Reading an antibody interface on a bacterial nucleotidyltransferase

The binder covers a mostly helical face of a bacterial nucleotidyltransferase, with an exposed hydrophobic patch bordered by charged side chains and a short loop.

The target sequence is MTPRTLSRDDILAELRRLKPELSRRYGVNRMALFGSFAKGEARPGSDIDVVVELDEPDLFALVHIKEELESALRCSVDIIPYTELMNGFLKARIQREAVYV

The starting antibody Fv is VH: EVQLQESGPSLVKPSQTLSLTCSVTGDSVTKLLLSWIRKFPGNKLEYMGYIYDAGTINYHPSLKSRISITRDTSKNQYYLQLNSVTTEDTATYYCASLPRGVWGAGTTVTVSS VL: DIVLTQSPATLSVTPGDSVSLSCRASQSVSLSLHWYQQKSHESPRLLIKYADVLFSGIPSRFSGSGSGTDFTLSINSVETEDFGMYFCQQENPNSMTFGGGTKLEIK

Binder residues carry the prefix HC (heavy chain) or LC (light chain), and unprefixed residues belong to the target. Numbering is sequential along each chain. Every structure and every effect on binding here comes from computation, and none has been measured.

In the first round, do HC D to G at position 53, HC P to V at position 99 and LC P to R at position 93 leave predicted affinity intact? It actually increases. HC V99, in CDR-H3, keeps the proline's packing against V63 and H64 and also reaches E67. LC P93, in CDR-L3, only grazed D58 and F60, whereas the arginine forms a backbone hydrogen bond with D58. HC position 53 makes no lasting contact either way. The credit cannot be divided, and all three mutations enter the running best.

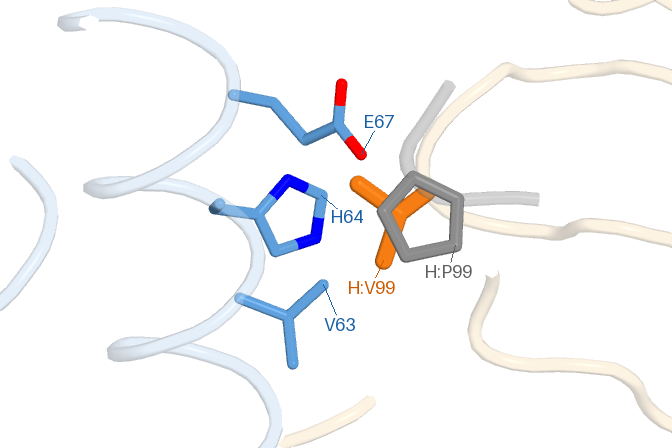
HC P to V at position 99 is shown with V63, H64 and E67, with the old side chain gray, the new one orange and target residues blue. The close-ups each come from a single predicted structure, whose polar contacts are dashed; the text counts only contacts that most of the models share.

What is the verdict on HC I to T at position 57, LC E to S at position 91 and LC M to V at position 96: tighter, looser or the same? Tighter, by prediction. LC S91 gives up the glutamate's packing and hydrogen bond with H64, but both smaller LC residues still rest against F60. HC position 57 stays off the target, and HC L33 gains L59. Removing a charge beside a hydrophobic ring may help, though that is not tested alone. All three are carried forward.

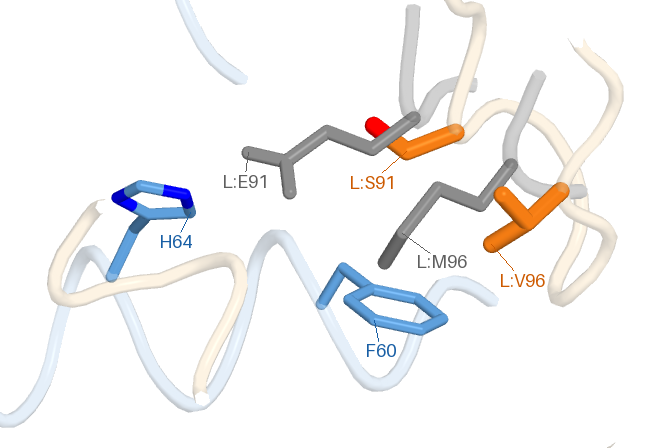
LC E to S at position 91 and M to V at position 96 are shown with F60 and H64.

Is LC N to H at position 92 a gain-of-affinity mutation? Yes, predicted affinity improves. The asparagine only brushed E56 and D58, and the histidine makes no steady contact, so the contacts do not explain the gain. LC H92 joins the running best.

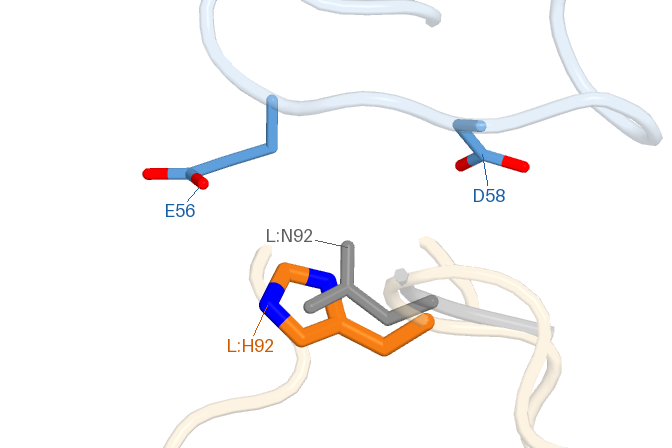
LC N to H at position 92 is shown with E56 and D58.

Might LC Y to N at position 50 be expected to weaken binding? Yes, much poorer binding is expected. This CDR-L2 tyrosine lies against R25, Y26 and H64, while asparagine reaches only Y26. Even a new hydrogen bond there apparently cannot replace a broad ring that spans two helical segments. The tyrosine stays.

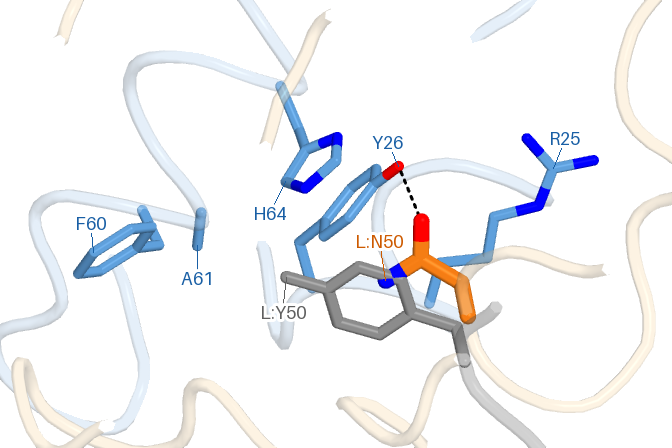
LC Y to N at position 50 is shown with R25, Y26, F60, A61 and H64.

Does affinity survive LC L to S at position 31, R to P at position 93 and N to V at position 94? No, it is predicted to drop sharply. LC S31 loses the leucine's packing on R24. In the running best, LC R93 forms a salt bridge with E56, which proline trades for packing on P57 and D58. LC V94 loses the asparagine's contact with D58 and its hydrogen bond to the L59 backbone, a bond that a valine side chain cannot make. The binder shifts on the target, and the set is dropped.

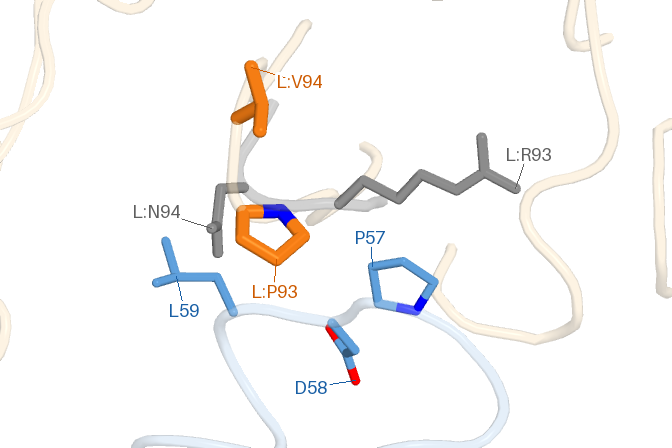
LC R to P at position 93 and N to V at position 94 are shown with P57, D58 and L59, the old binder overlaid on the new pose.

Is binding tighter, looser or the same with HC Y to K at position 50, LC S to R at position 32 and LC S to N at position 91? Far looser, in the model. LC R32 goes from skimming D58 to salt bridges with D55, E56 and D58, and LC N91 adds a hydrogen bond to D58. However, HC K50 leaves L59 and F60, while HC Y52 loses V63 and LC L31 loses R24. The added polar contacts seem not to repay the lost packing, and none of the mutations is kept.

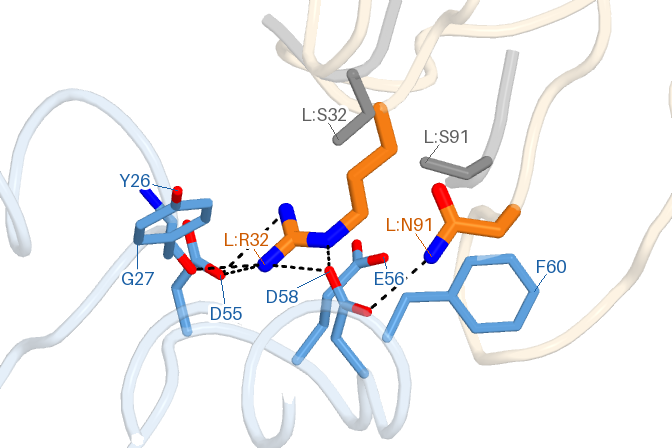
LC S to R at position 32 and S to N at position 91 are shown with Y26, G27, D55, E56, D58 and F60.

Do HC V to P at position 99, LC R to W at position 93 and LC V to N at position 96 bring a gain? No, they greatly reduce predicted affinity. HC P99 adds F60 to its contacts, but LC W93 exchanges the E56 salt bridge for packing alone, and LC L31 lets go of R24. LC N96 still touches F60, where a polar amide may suit less well than valine. The running best stands.

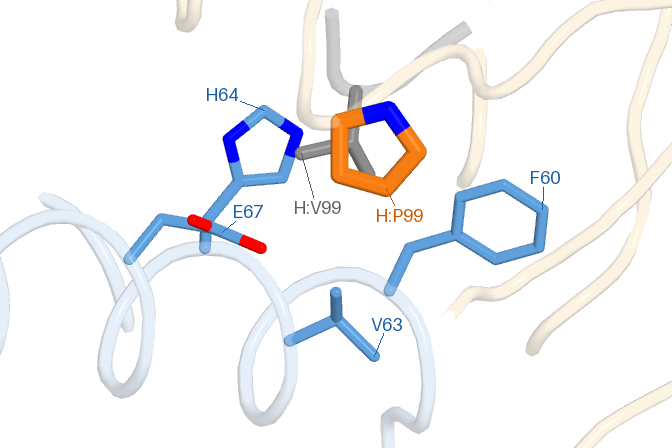
HC V to P at position 99 is shown with F60, V63, H64 and E67.

Might HC Y to Q at position 52, LC Y to L at position 50 and LC R to K at position 93 make a poorer binder? Yes, a much poorer one is expected. HC Y52 covered L59 and V63, whereas glutamine scarcely reaches L59. LC L50 loses R25 and picks up F60 and A61 as the binder shifts. LC K93 preserves the salt bridge, so the two lost rings are the likelier cause. This variant is set aside.

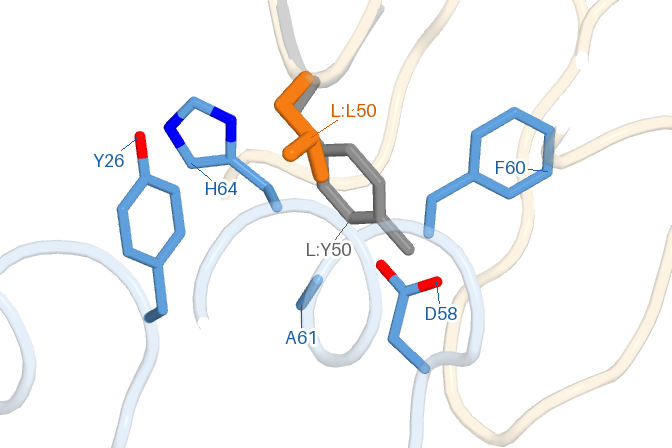
LC Y to L at position 50 is shown with Y26, D58, F60, A61 and H64, the old binder overlaid on the new pose.

Do HC V to P at position 99, LC R to G at position 93 and LC V to L at position 96 leave affinity intact? No, modelled affinity falls steeply. HC P99 again adds F60, and LC L96 keeps it. LC G93 loses E56, and neighboring LC N94 releases D58 and L59, perhaps because glycine loosens the loop. Both rounds restoring HC P99 fare badly, but neither isolates it. Nothing is carried forward.

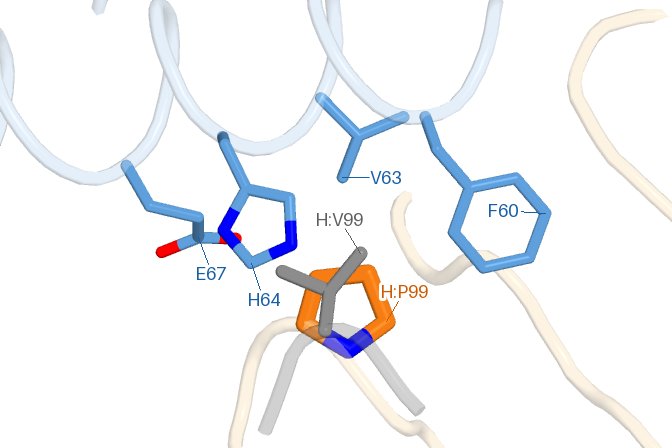
HC V to P at position 99 is shown with F60, V63, H64 and E67.

What is the verdict on HC Y to N at position 50? Predicted binding is about the same. The CDR-H2 tyrosine packed on L59 and F60, and asparagine only grazes L59. The ring seems dispensable, possibly because HC L33 also covers both residues. With no gain, the running best keeps its tyrosine.

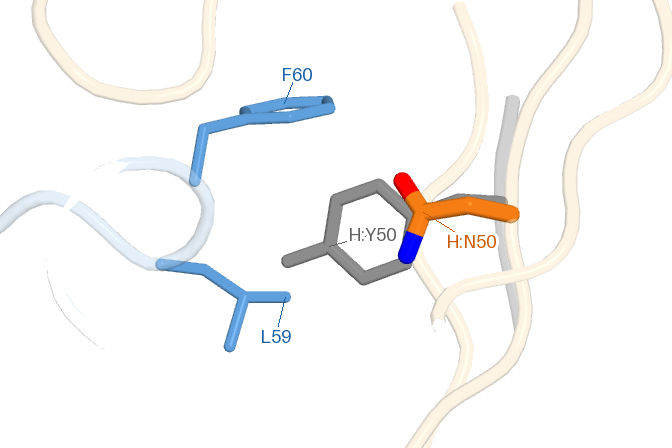
HC Y to N at position 50 is shown with L59 and F60.

Do HC Y to W at position 50, HC R to K at position 100 and LC R to Y at position 93 raise affinity? No, the prediction is far weaker. HC W50 holds L59 but loses F60, and HC K100 preserves the salt bridge with E67. LC Y93 packs on E56 and D58 without a salt bridge, while LC N94 stops packing on D58. The bulkier rings may fit poorly, but the contacts single out no cause. The set is discarded.

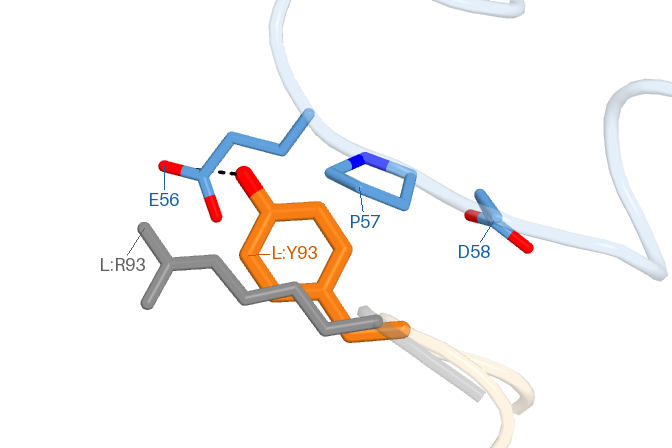
LC R to Y at position 93 is shown with E56, P57 and D58.

Might LC R to K at position 93, on its own, weaken binding? No, it is expected to be similar. Lysine, also long and positive, reproduces both the packing and the salt bridge with E56. The running best retains arginine.

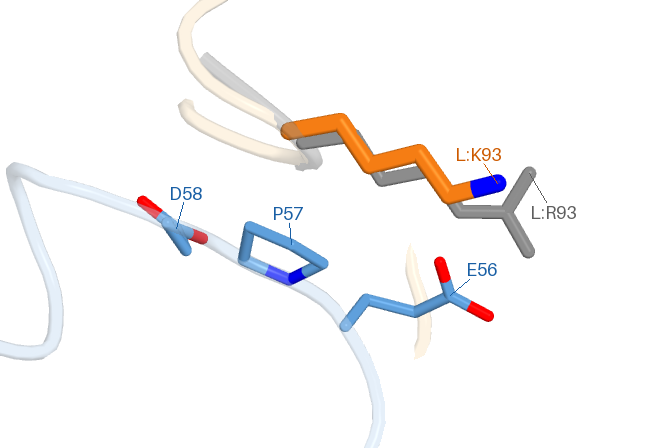
LC R to K at position 93 is shown with E56, P57 and D58.

Does affinity hold with HC Y to E at position 50, LC R to N at position 93 and LC N to S at position 94? Yes, predicted affinity is essentially intact. HC E50 keeps L59 but not F60, and LC N93 replaces the E56 salt bridge with a hydrogen bond. LC S94 loses D58 yet still bonds to the L59 backbone, suggesting that a small polar group suffices. The running best is unchanged.

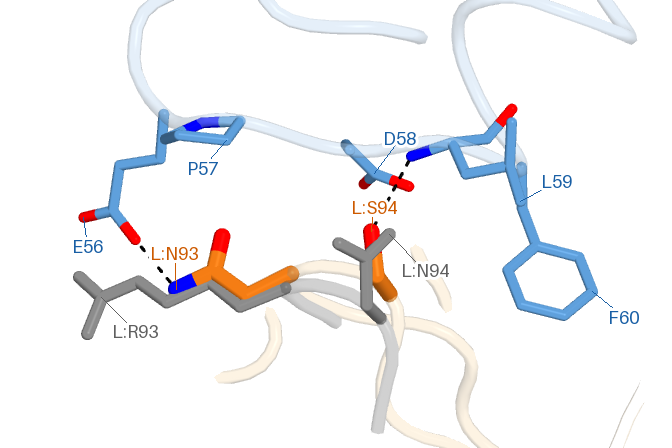
LC N to S at position 94 and R to N at position 93 are shown with E56, P57, D58, L59 and F60.

Is binding tighter, looser or the same with HC Y to M at position 52, LC L to D at position 31 and LC D to R at position 52? Much looser, by prediction. The model cannot place this variant reliably, so its contacts are unknown. The original residues packed on L59 and V63, packed on R24, and formed a salt bridge with R24, respectively. An arginine facing R24 could plausibly be repelled. All three originals remain.

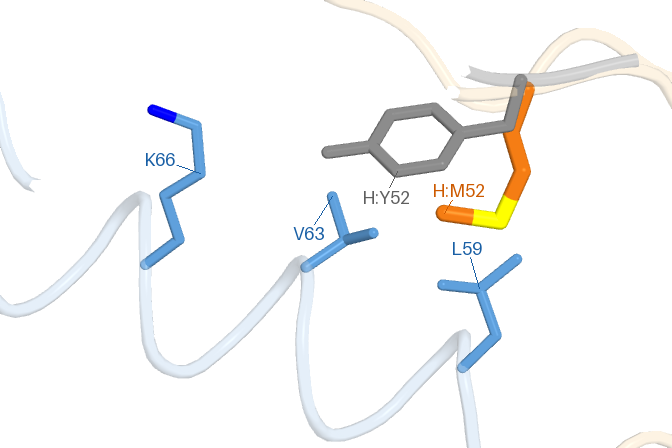
HC Y to M at position 52 is shown with L59, V63 and K66, the variant overlaid on the earlier design's pose.

Is LC R to P at position 93, alone, a gain-of-affinity mutation? No, predicted affinity is about unchanged. Proline only brushes E56 and P57, so the salt bridge appears optional. This points to LC S31, LC V94 or the combination as the cause of the fifth round's drop. The arginine stays.

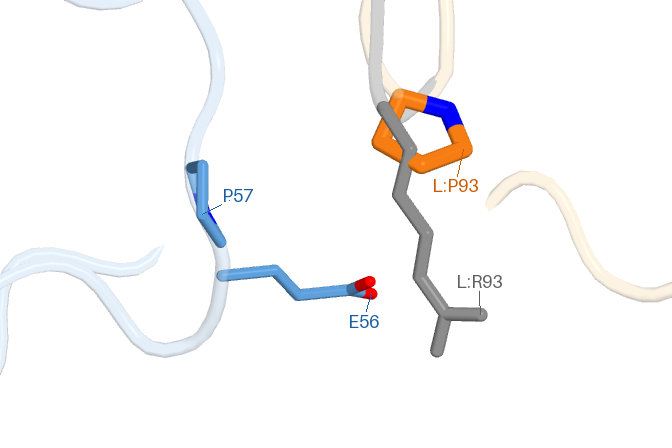
LC R to P at position 93 is shown with E56 and P57.

The overall best is the third round's design, which carries HC G53, T57 and V99 with LC S91, H92, R93 and V96. It has a confidently modelled interface and is predicted to bind far better than the start.

Its sequence is VH: EVQLQESGPSLVKPSQTLSLTCSVTGDSVTKLLLSWIRKFPGNKLEYMGYIYGAGTTNYHPSLKSRISITRDTSKNQYYLQLNSVTTEDTATYYCASLVRGVWGAGTTVTVSS VL: DIVLTQSPATLSVTPGDSVSLSCRASQSVSLSLHWYQQKSHESPRLLIKYADVLFSGIPSRFSGSGSGTDFTLSINSVETEDFGMYFCQQSHRNSVTFGGGTKLEIK

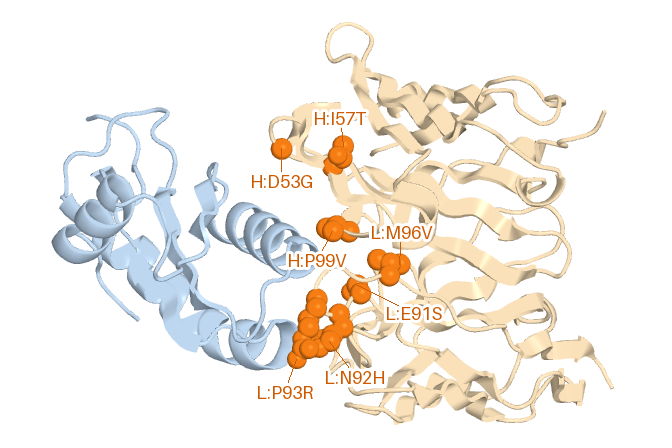
The whole final complex shows the target in pale blue, the binder in pale orange and side chains that differ from the start as orange spheres.

The predictions favor nonpolar cover over L59, F60, V63 and H64, supplied by HC L33, Y52 and V99 and LC V96, with a small LC S91 beside F60. The clearest single preference is for tyrosine at LC position 50, across R25, Y26 and H64. Around this core, the favored design meets R24 with hydrophobic LC L31 and acidic LC D52, meets E67 with basic HC R100, and offers the L59 backbone a small polar partner at LC position 94, though none of these is tested alone. It also keeps LC H92, whose benefit is unexplained.

HC position 50 and LC position 93 tolerate several replacements, although tryptophan at either appears only in much weaker combinations. The predictions argue against shrinking LC Y50 and, less directly, against replacing HC Y52, disturbing the partners of R24, or trading hydrophobic packing for extra salt bridges.